# Designing a minibinder against D,D-heptose 1,7-bisphosphate phosphatase

The target is D,D-heptose 1,7-bisphosphate phosphatase from the Parcubacteria group.

Target sequence: MRKGVFLDRDGVINQLVTTDHWFASPYVVEDFHILPGVPEAIKILKNAGFVCVVVTNQPDIARGKFTDGDLRKIHDFMQSQLGLDGVYYCPHDEEHKCPCRKPKPGMILQAAKELEIDLSKSFVVGDRWRDVDMGPLVGCKTVLINTEATKRENKKIKADWKADNLLEAATIIARA

Starting binder sequence: QESRRERLRRIIRFLRRIQKFLLRLYRAYLLRDDAEAQFIKRILSDLMHFIQSLIIRVRRRIRFSASDDDDRDDQ

Here is the predicted structure of the unmutated complex.
């Protein structure tokens, strides 16, 4: 069984899209901007023996804002730039009461089964409470990345480690 | 004769080179945790994110010059 890192996408991998009132996910590849240091961070994690997996809530599919096909184009681009071992998404809104929308652990559990990941040796990395709360449910350690979304939420989130970006998080994880 | 779109793409390539250089400097401080290193890392991070914001703005200008639609969604 392998050790894994489960990565949030928006705010961790790619730049948050901001409006006057909130943060949004990109709907087209042209708006998907990988953050500085992310490719280097993924290399550090993979060199340390971690399986790198993206797990992301994408409720705007259920809301009709864009399609699974649009998202696939974004994720194909992301994989071409980063060489991830897996990408899992939840297309549901809260009202669907699905098992996959974070902090429910469905995506992590599916990834662990399919990729043979030992969750007790694994980490969850995200910038929102949903990511951090998911970790204890599945026996993973947690790293909170402090982003504009984290600060705006202004919620006291108890993670095992904190970092300012994925490159710092990767360094923490590789030394742990 | 260079079009507006070609000029904007050249600007993006230049900005990406600056960002790559800043990242190289940042990585030199990655394992240090003293006060000086934390200050320098904060400055470099702020600069890299500023450059990122410029790249995004220029990309949007290229997108608008190629499209009749102004298509934005809120969440």
């Amino acid at each position: 069984m392998r050790k894994g890192v489960f990565l949030d996408r928006d705010g961790v991998i790619n730049q948050l899209v901001t409006t006057d009132h909130w943060f949004a996910s990109p709907y087209v590849v042209e708006d998907f901007h990988i953050l500085p240091g992310v490719p280097e961070a993924i290399k550090i994690l993979k060199n340390a023996g971690f399986v790198c997996v993206v797990v992301t809530n994408q409720p705007d599919i259920a809301r009709g804002k864009f399609t699974d096909g649009d998202l696939r184009k974004i994720h194909d681009f992301m994989q071409s730039q980063l060489g991830l071992d897996g990408v899992y998404y939840c297309p549901h809104d809260e009202e669907h009461k699905c098992p996959c929308r974070k902090p429910k652990p469905g995506m992590i559990l599916q990834a662990a089964k399919e990729l043979e990941i030992d969750l007790s040796k694994s980490f969850v990395v995200g910038d929102r409470w949903r990511d951090v709360d998911m970790g204890p449910l599945v026996g993973c350690k947690t790293v909170l990345i402090n982003t504009e979304a984290t600060k705006r939420e202004n919620k006291k989130i108890k993670a095992d480690w904190k970092a300012d970006n994925l490159l710092e998080a990767a360094t923490i994880i590789a030394r742990a | 004769q260079e079009s507006r779109r070609e000029r904007l793409r050249r600007i993006i390539r230049f900005l990406r080179r600056i960002q790559k250089f800043l990242l190289r400097l940042y990585r030199a401080y990655l394992l240090r945790d003293d006060a000086e290193a934390q200050f320098i890392k904060r400055i470099l991070s702020d600069l890299m994110h500023f450059i990122q914001s410029l790249i995004i703005r220029v990309r949007r200008r290229i997108r608008f010059s190629a499209s009749d639609d102004d298509d934005r969604d809120d969440q």

All structures and effects on binding described here are computed rather than measured.

## 1. I56A

In the starting design, I56 on the binder's second helix rests against target Q15 and H33; this edit trims it to alanine. The I56A variant is predicted to bind the target worse. It cannot be placed reliably on the target, which suggests that a methyl group is too small to replace the isoleucine's packing.

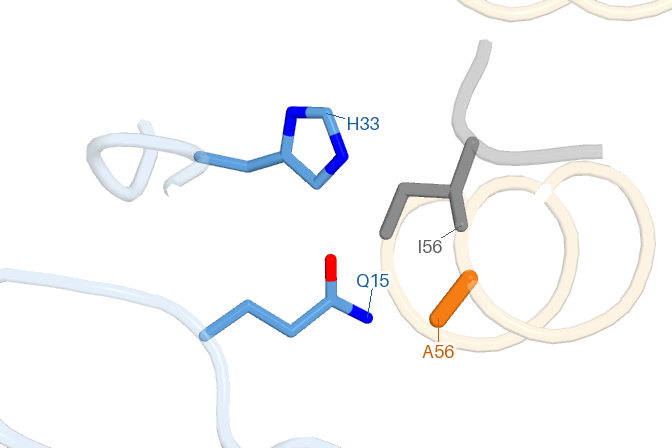
I56A beside target Q15 and H33, with the old side chain gray, the new one orange and target residues blue. The close-ups each come from a single predicted structure, whose polar contacts are dashed; only those that persist from model to model count as bonds in the text.

## 2. R63Q

Further along the second helix, glutamine replaces R63, which forms a salt bridge with target D31. R63Q leaves the design a weaker binder in the prediction. No dependable binding arrangement emerges, plausibly because a neutral amide cannot supply the charge pairing with aspartate.

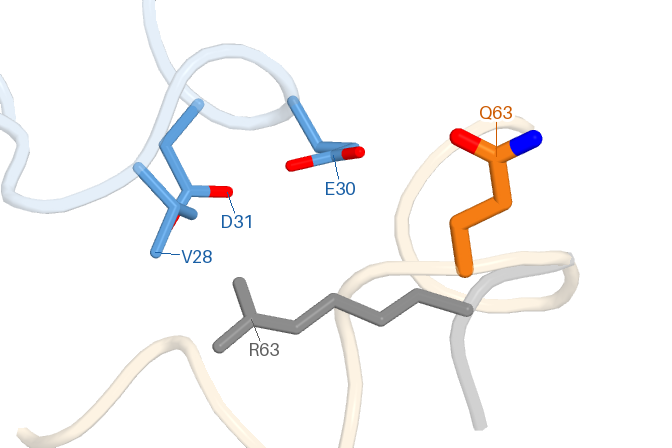
R63Q laid onto the earlier design's pose, with target V28, E30 and D31.

## 3. I56V

Valine keeps the branching of binder I56 but offers one carbon fewer to target Q15 and H33. For I56V, the computed verdict is worse binding. The mutant's position on the target is uncertain; the starting interface may have little packing to spare.

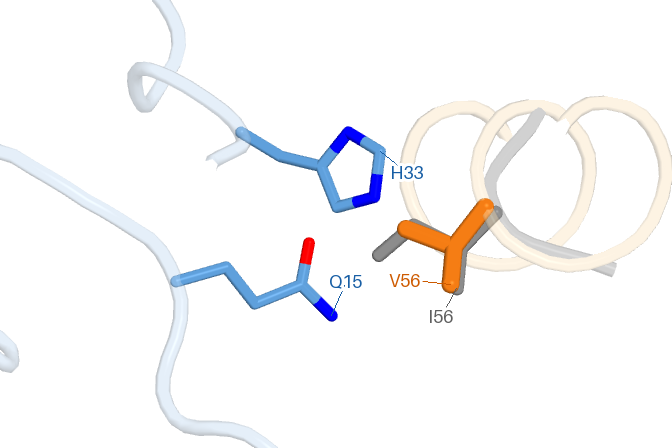
I56V with target Q15 and H33.

## 4. S45N

S45, on the second helix, has no consistent contact with the target and here becomes asparagine. The S45N variant is predicted to bind far better and becomes the best design so far. N45 hydrogen-bonds to target N165, probably because its longer side chain spans a gap that serine cannot. Elsewhere, binder R27 gains a salt bridge with target E40, binder L23 loses contact with that glutamate, and binder R63 meets target E30.

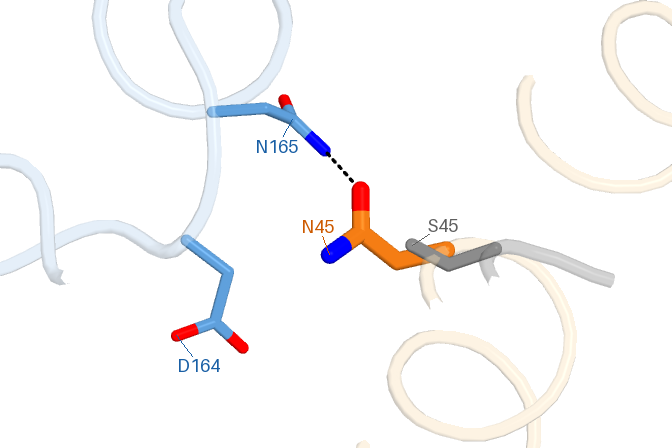
S45N with target D164 and N165.

## 5. I56M

With S45N in place, methionine replaces binder I56 against target Q15 and H33. I56M leaves the design a weaker predicted binder. M56 keeps both contacts and adds target V17, while binder L31, R42 and Q52 engage target T171, D164 and Q15, respectively. These gains do not explain the decline, though a flexible chain may cost more to hold still than a branched one.

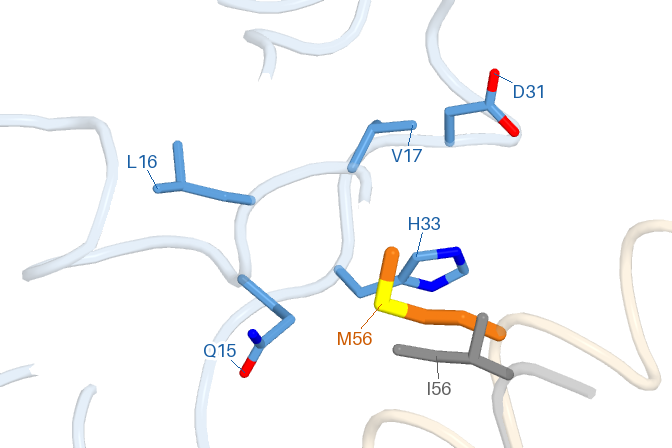
I56M with target Q15, L16, V17, D31 and H33.

## 6. H49R

H49, on the second helix, only grazes target Q15 and L35 and is exchanged for arginine. For H49R, the prediction is essentially no difference, and histidine stays. R49 hydrogen-bonds to the backbone of target D164, and binder L31 meets target T171. The cost of ordering and desolvating arginine may cancel these gains.

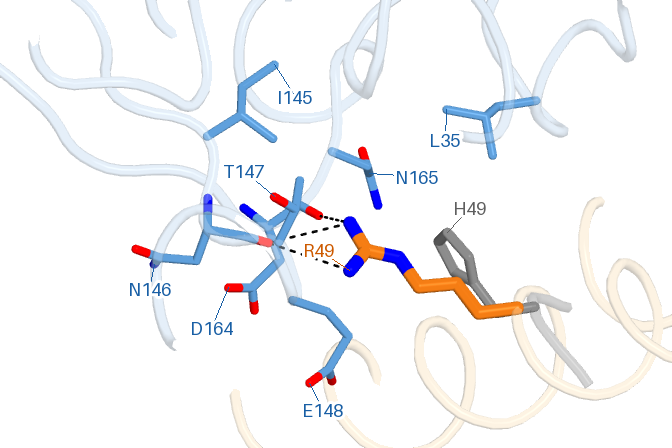
H49R with nearby target residues, including L35, N146, D164 and N165.

## 7. L23E

L23, on the binder's first helix, lies against target G37; glutamate introduces a negative charge there. The L23E variant is expected to bind worse than the best design so far. E23 contacts target P36 and hydrogen-bonds to the backbone of G37, but this probably fails to repay the cost of drawing a carboxylate out of water near target E40.

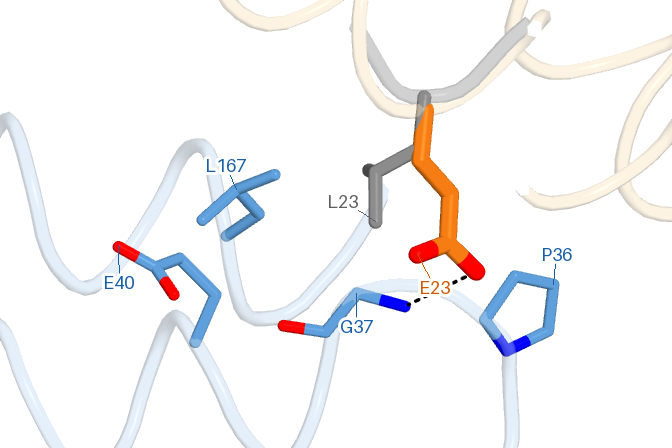
L23E with target P36, G37, E40 and L167.

## 8. L23D

Aspartate, a shorter acid, now replaces binder L23 over target G37. L23D leaves the design a far weaker binder in the calculation. The mutant finds no well-defined placement. Aspartate likely carries the same charge penalty as glutamate, with less hydrocarbon to stand in for leucine.

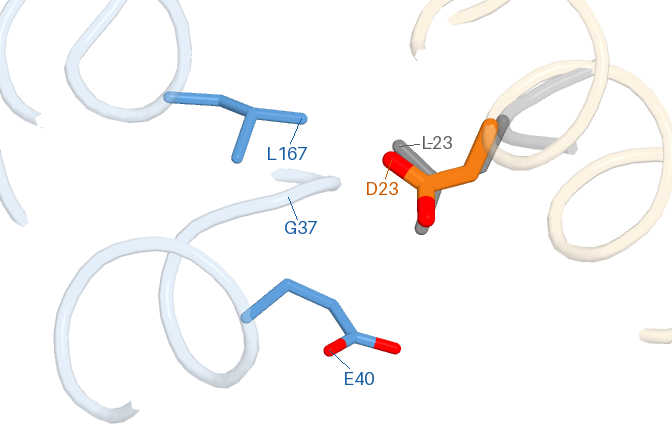
L23D laid onto the earlier design's pose, with target G37, E40 and L167.

## 9. Q52S

Q52, on the second helix, hydrogen-bonds to the backbone of target I34 and touches target P36; the edit shortens it to serine. For Q52S, the computed verdict is better binding, making S45N+Q52S the best design so far. S52 sits against target Q15 and H33 and hydrogen-bonds to the histidine. Binder L23, L31 and H49 gain contacts with target P36, T171 and L35, respectively, suggesting that the smaller residue lets the helices settle more snugly.

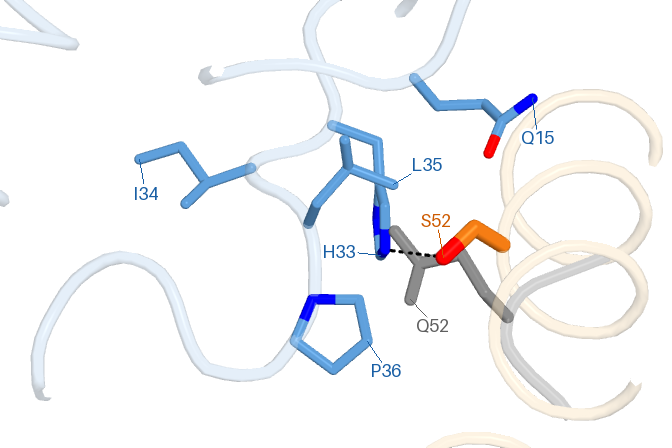
Q52S with target Q15, H33, I34, L35 and P36.

## 10. I56V

Valine again replaces binder I56 against target Q15 and H33, this time in S45N+Q52S. The I56V variant is predicted to bind about equally well and is not carried forward. V56 holds both contacts, although binder H49 loses its packing with target L35, as does binder S52 with target H33. The edit that hurts the starting design is thus tolerated here, perhaps because the interface is better supported elsewhere.

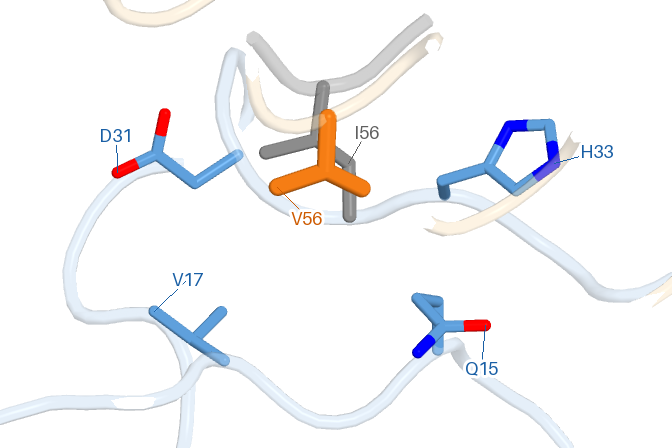
I56V with target Q15, V17, D31 and H33.

## 11. R42H

R42, on the second helix, forms a salt bridge with target D164 in the best design so far and is changed to histidine. R42H leaves the design a roughly equal predicted binder, so arginine remains. H42 scarcely reaches the aspartate, implying that this salt bridge contributes little.

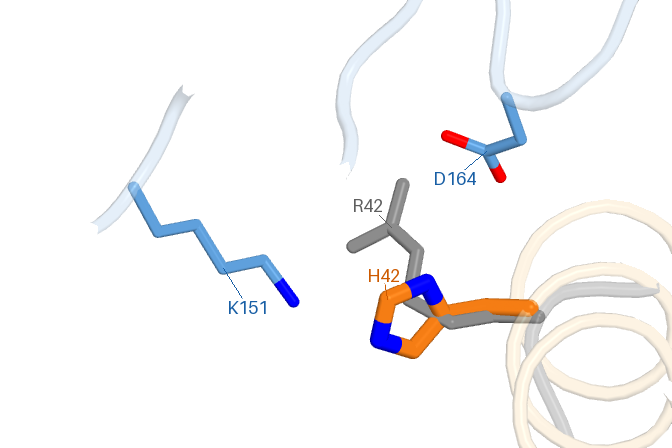
R42H with target K151 and D164.

## 12. N45A

Binder N45 rests on target D164 and hydrogen-bonds to target N165; alanine removes its amide. For N45A, the prediction is far worse binding. The complex no longer has a reliable geometry. As serine also does much worse than asparagine here, the amide's reach and hydrogen bonding appear to anchor the interface.

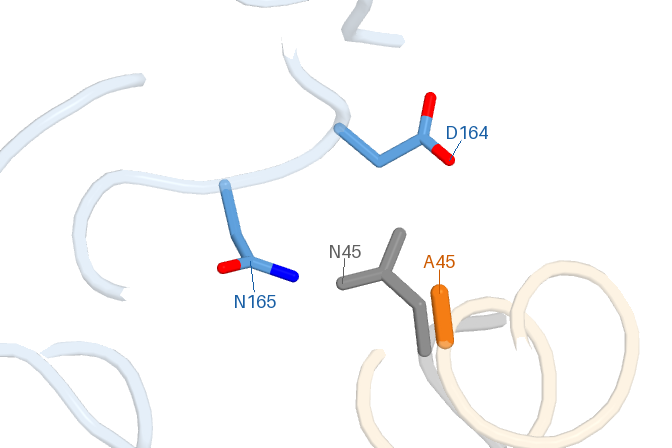
N45A with target D164 and N165.

## 13. S53G

S53, on the second helix, only brushes target Q15, and glycine removes its side chain. The S53G variant is expected to bind about equally well, and serine is retained. G53 makes the same marginal contact, so this side chain probably matters little to recognition.

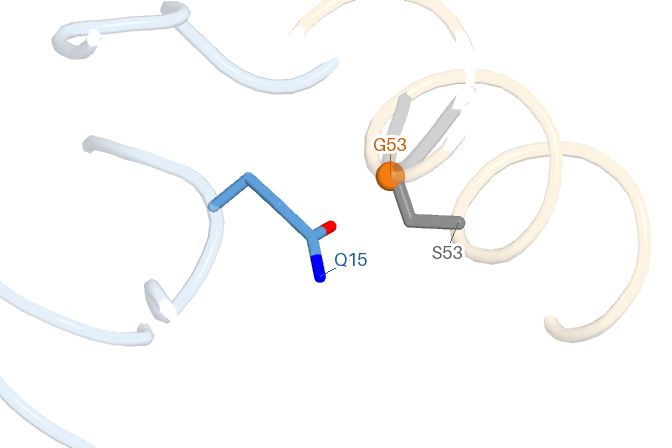
S53G with target Q15.

## 14. L31M

L31, in a binder loop, leans on target T171 and here becomes methionine. L31M leaves the design about as good a binder in the model and is not adopted. M31 keeps that contact and extends to target R175, but the added packing may be too exposed to help.

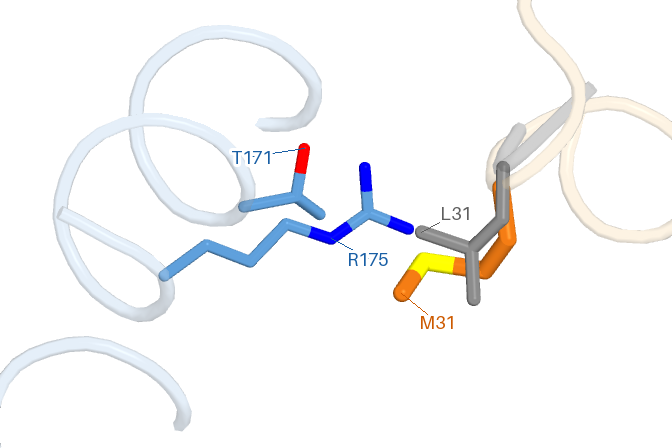
L31M with target T171 and R175.

## 15. L23W

Binder L23, now lying across target P36 and G37, is replaced by tryptophan. For L23W, the computed verdict is far worse binding. No trustworthy bound arrangement is found, possibly because the indole is too bulky to fit against this target loop. Together with the two acidic mutants, this points to a need for moderate size as well as nonpolar character.

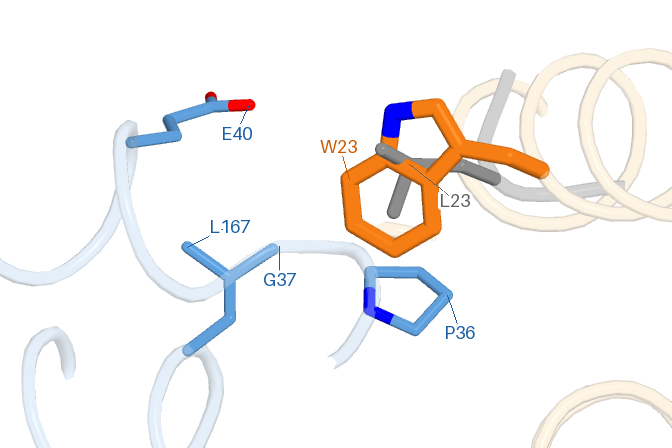
L23W with target P36, G37, E40 and L167.

## 16. Q19E

Q19, on the first helix, touches target P36; glutamate keeps its shape and adds a negative charge. The Q19E variant is predicted to bind better, and the edit is kept. E19 retains the proline contact and hydrogen-bonds to target H33. Binder R59 also gains a hydrogen bond to H33, while binder S52 loses both its bond and its packing there. The carboxylate may be a better partner for histidine than the serine hydroxyl is.

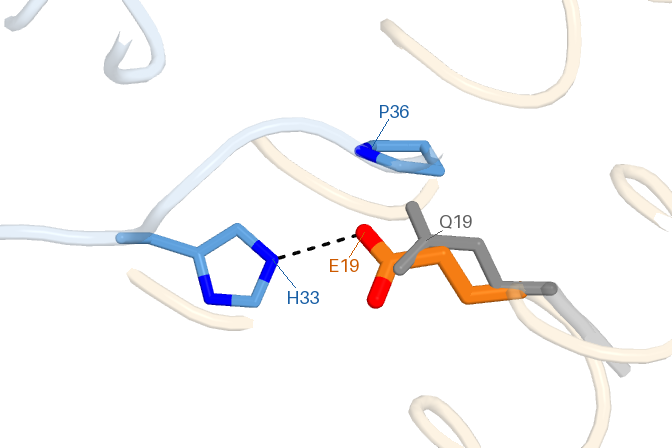
Q19E with target H33 and P36.

## The final design and the target's preferences

The best design overall is Q19E+S45N+Q52S, which has a confidently modelled interface and is predicted to bind far better than the start.

Final binder sequence: QESRRERLRRIIRFLRRIEKFLLRLYRAYLLRDDAEAQFIKRILNDLMHFISSLIIRVRRRIRFSASDDDDRDDQ

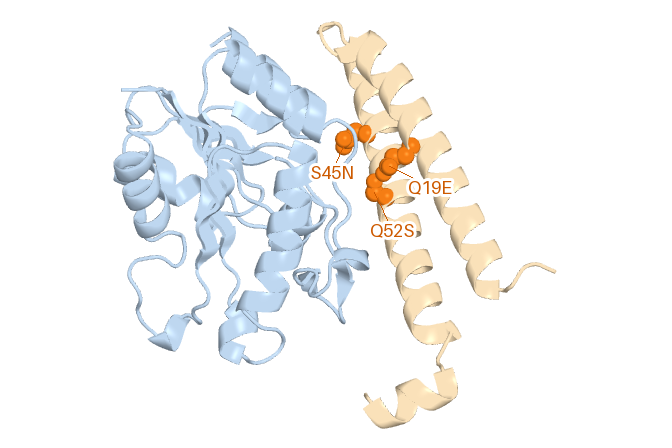
The final complex, with the target pale blue, the binder pale orange and side chains that differ from the start as orange spheres.

The predictions most strongly favor asparagine at binder position 45, hydrogen-bonded to target N165. Around target Q15 and H33, they favor glutamate at binder position 19, a small serine at 52 and a branched nonpolar residue at 56, where isoleucine is the safest choice. Leucine at binder position 23 suits target P36 and G37, and arginine at 63 complements target D31. Binder Y26, R27 and R60 also engage target N165, E40 and D31, respectively, although no mutant tests their importance.

The predictions disfavor acids or tryptophan at binder position 23, alanine or serine at 45, alanine or methionine at 56, and neutral glutamine at 63. The edits at binder positions 31, 42, 49 and 53 make little difference. Overall, the target appears to reward well-placed polar partners and closely fitting nonpolar side chains more than extra contacts alone.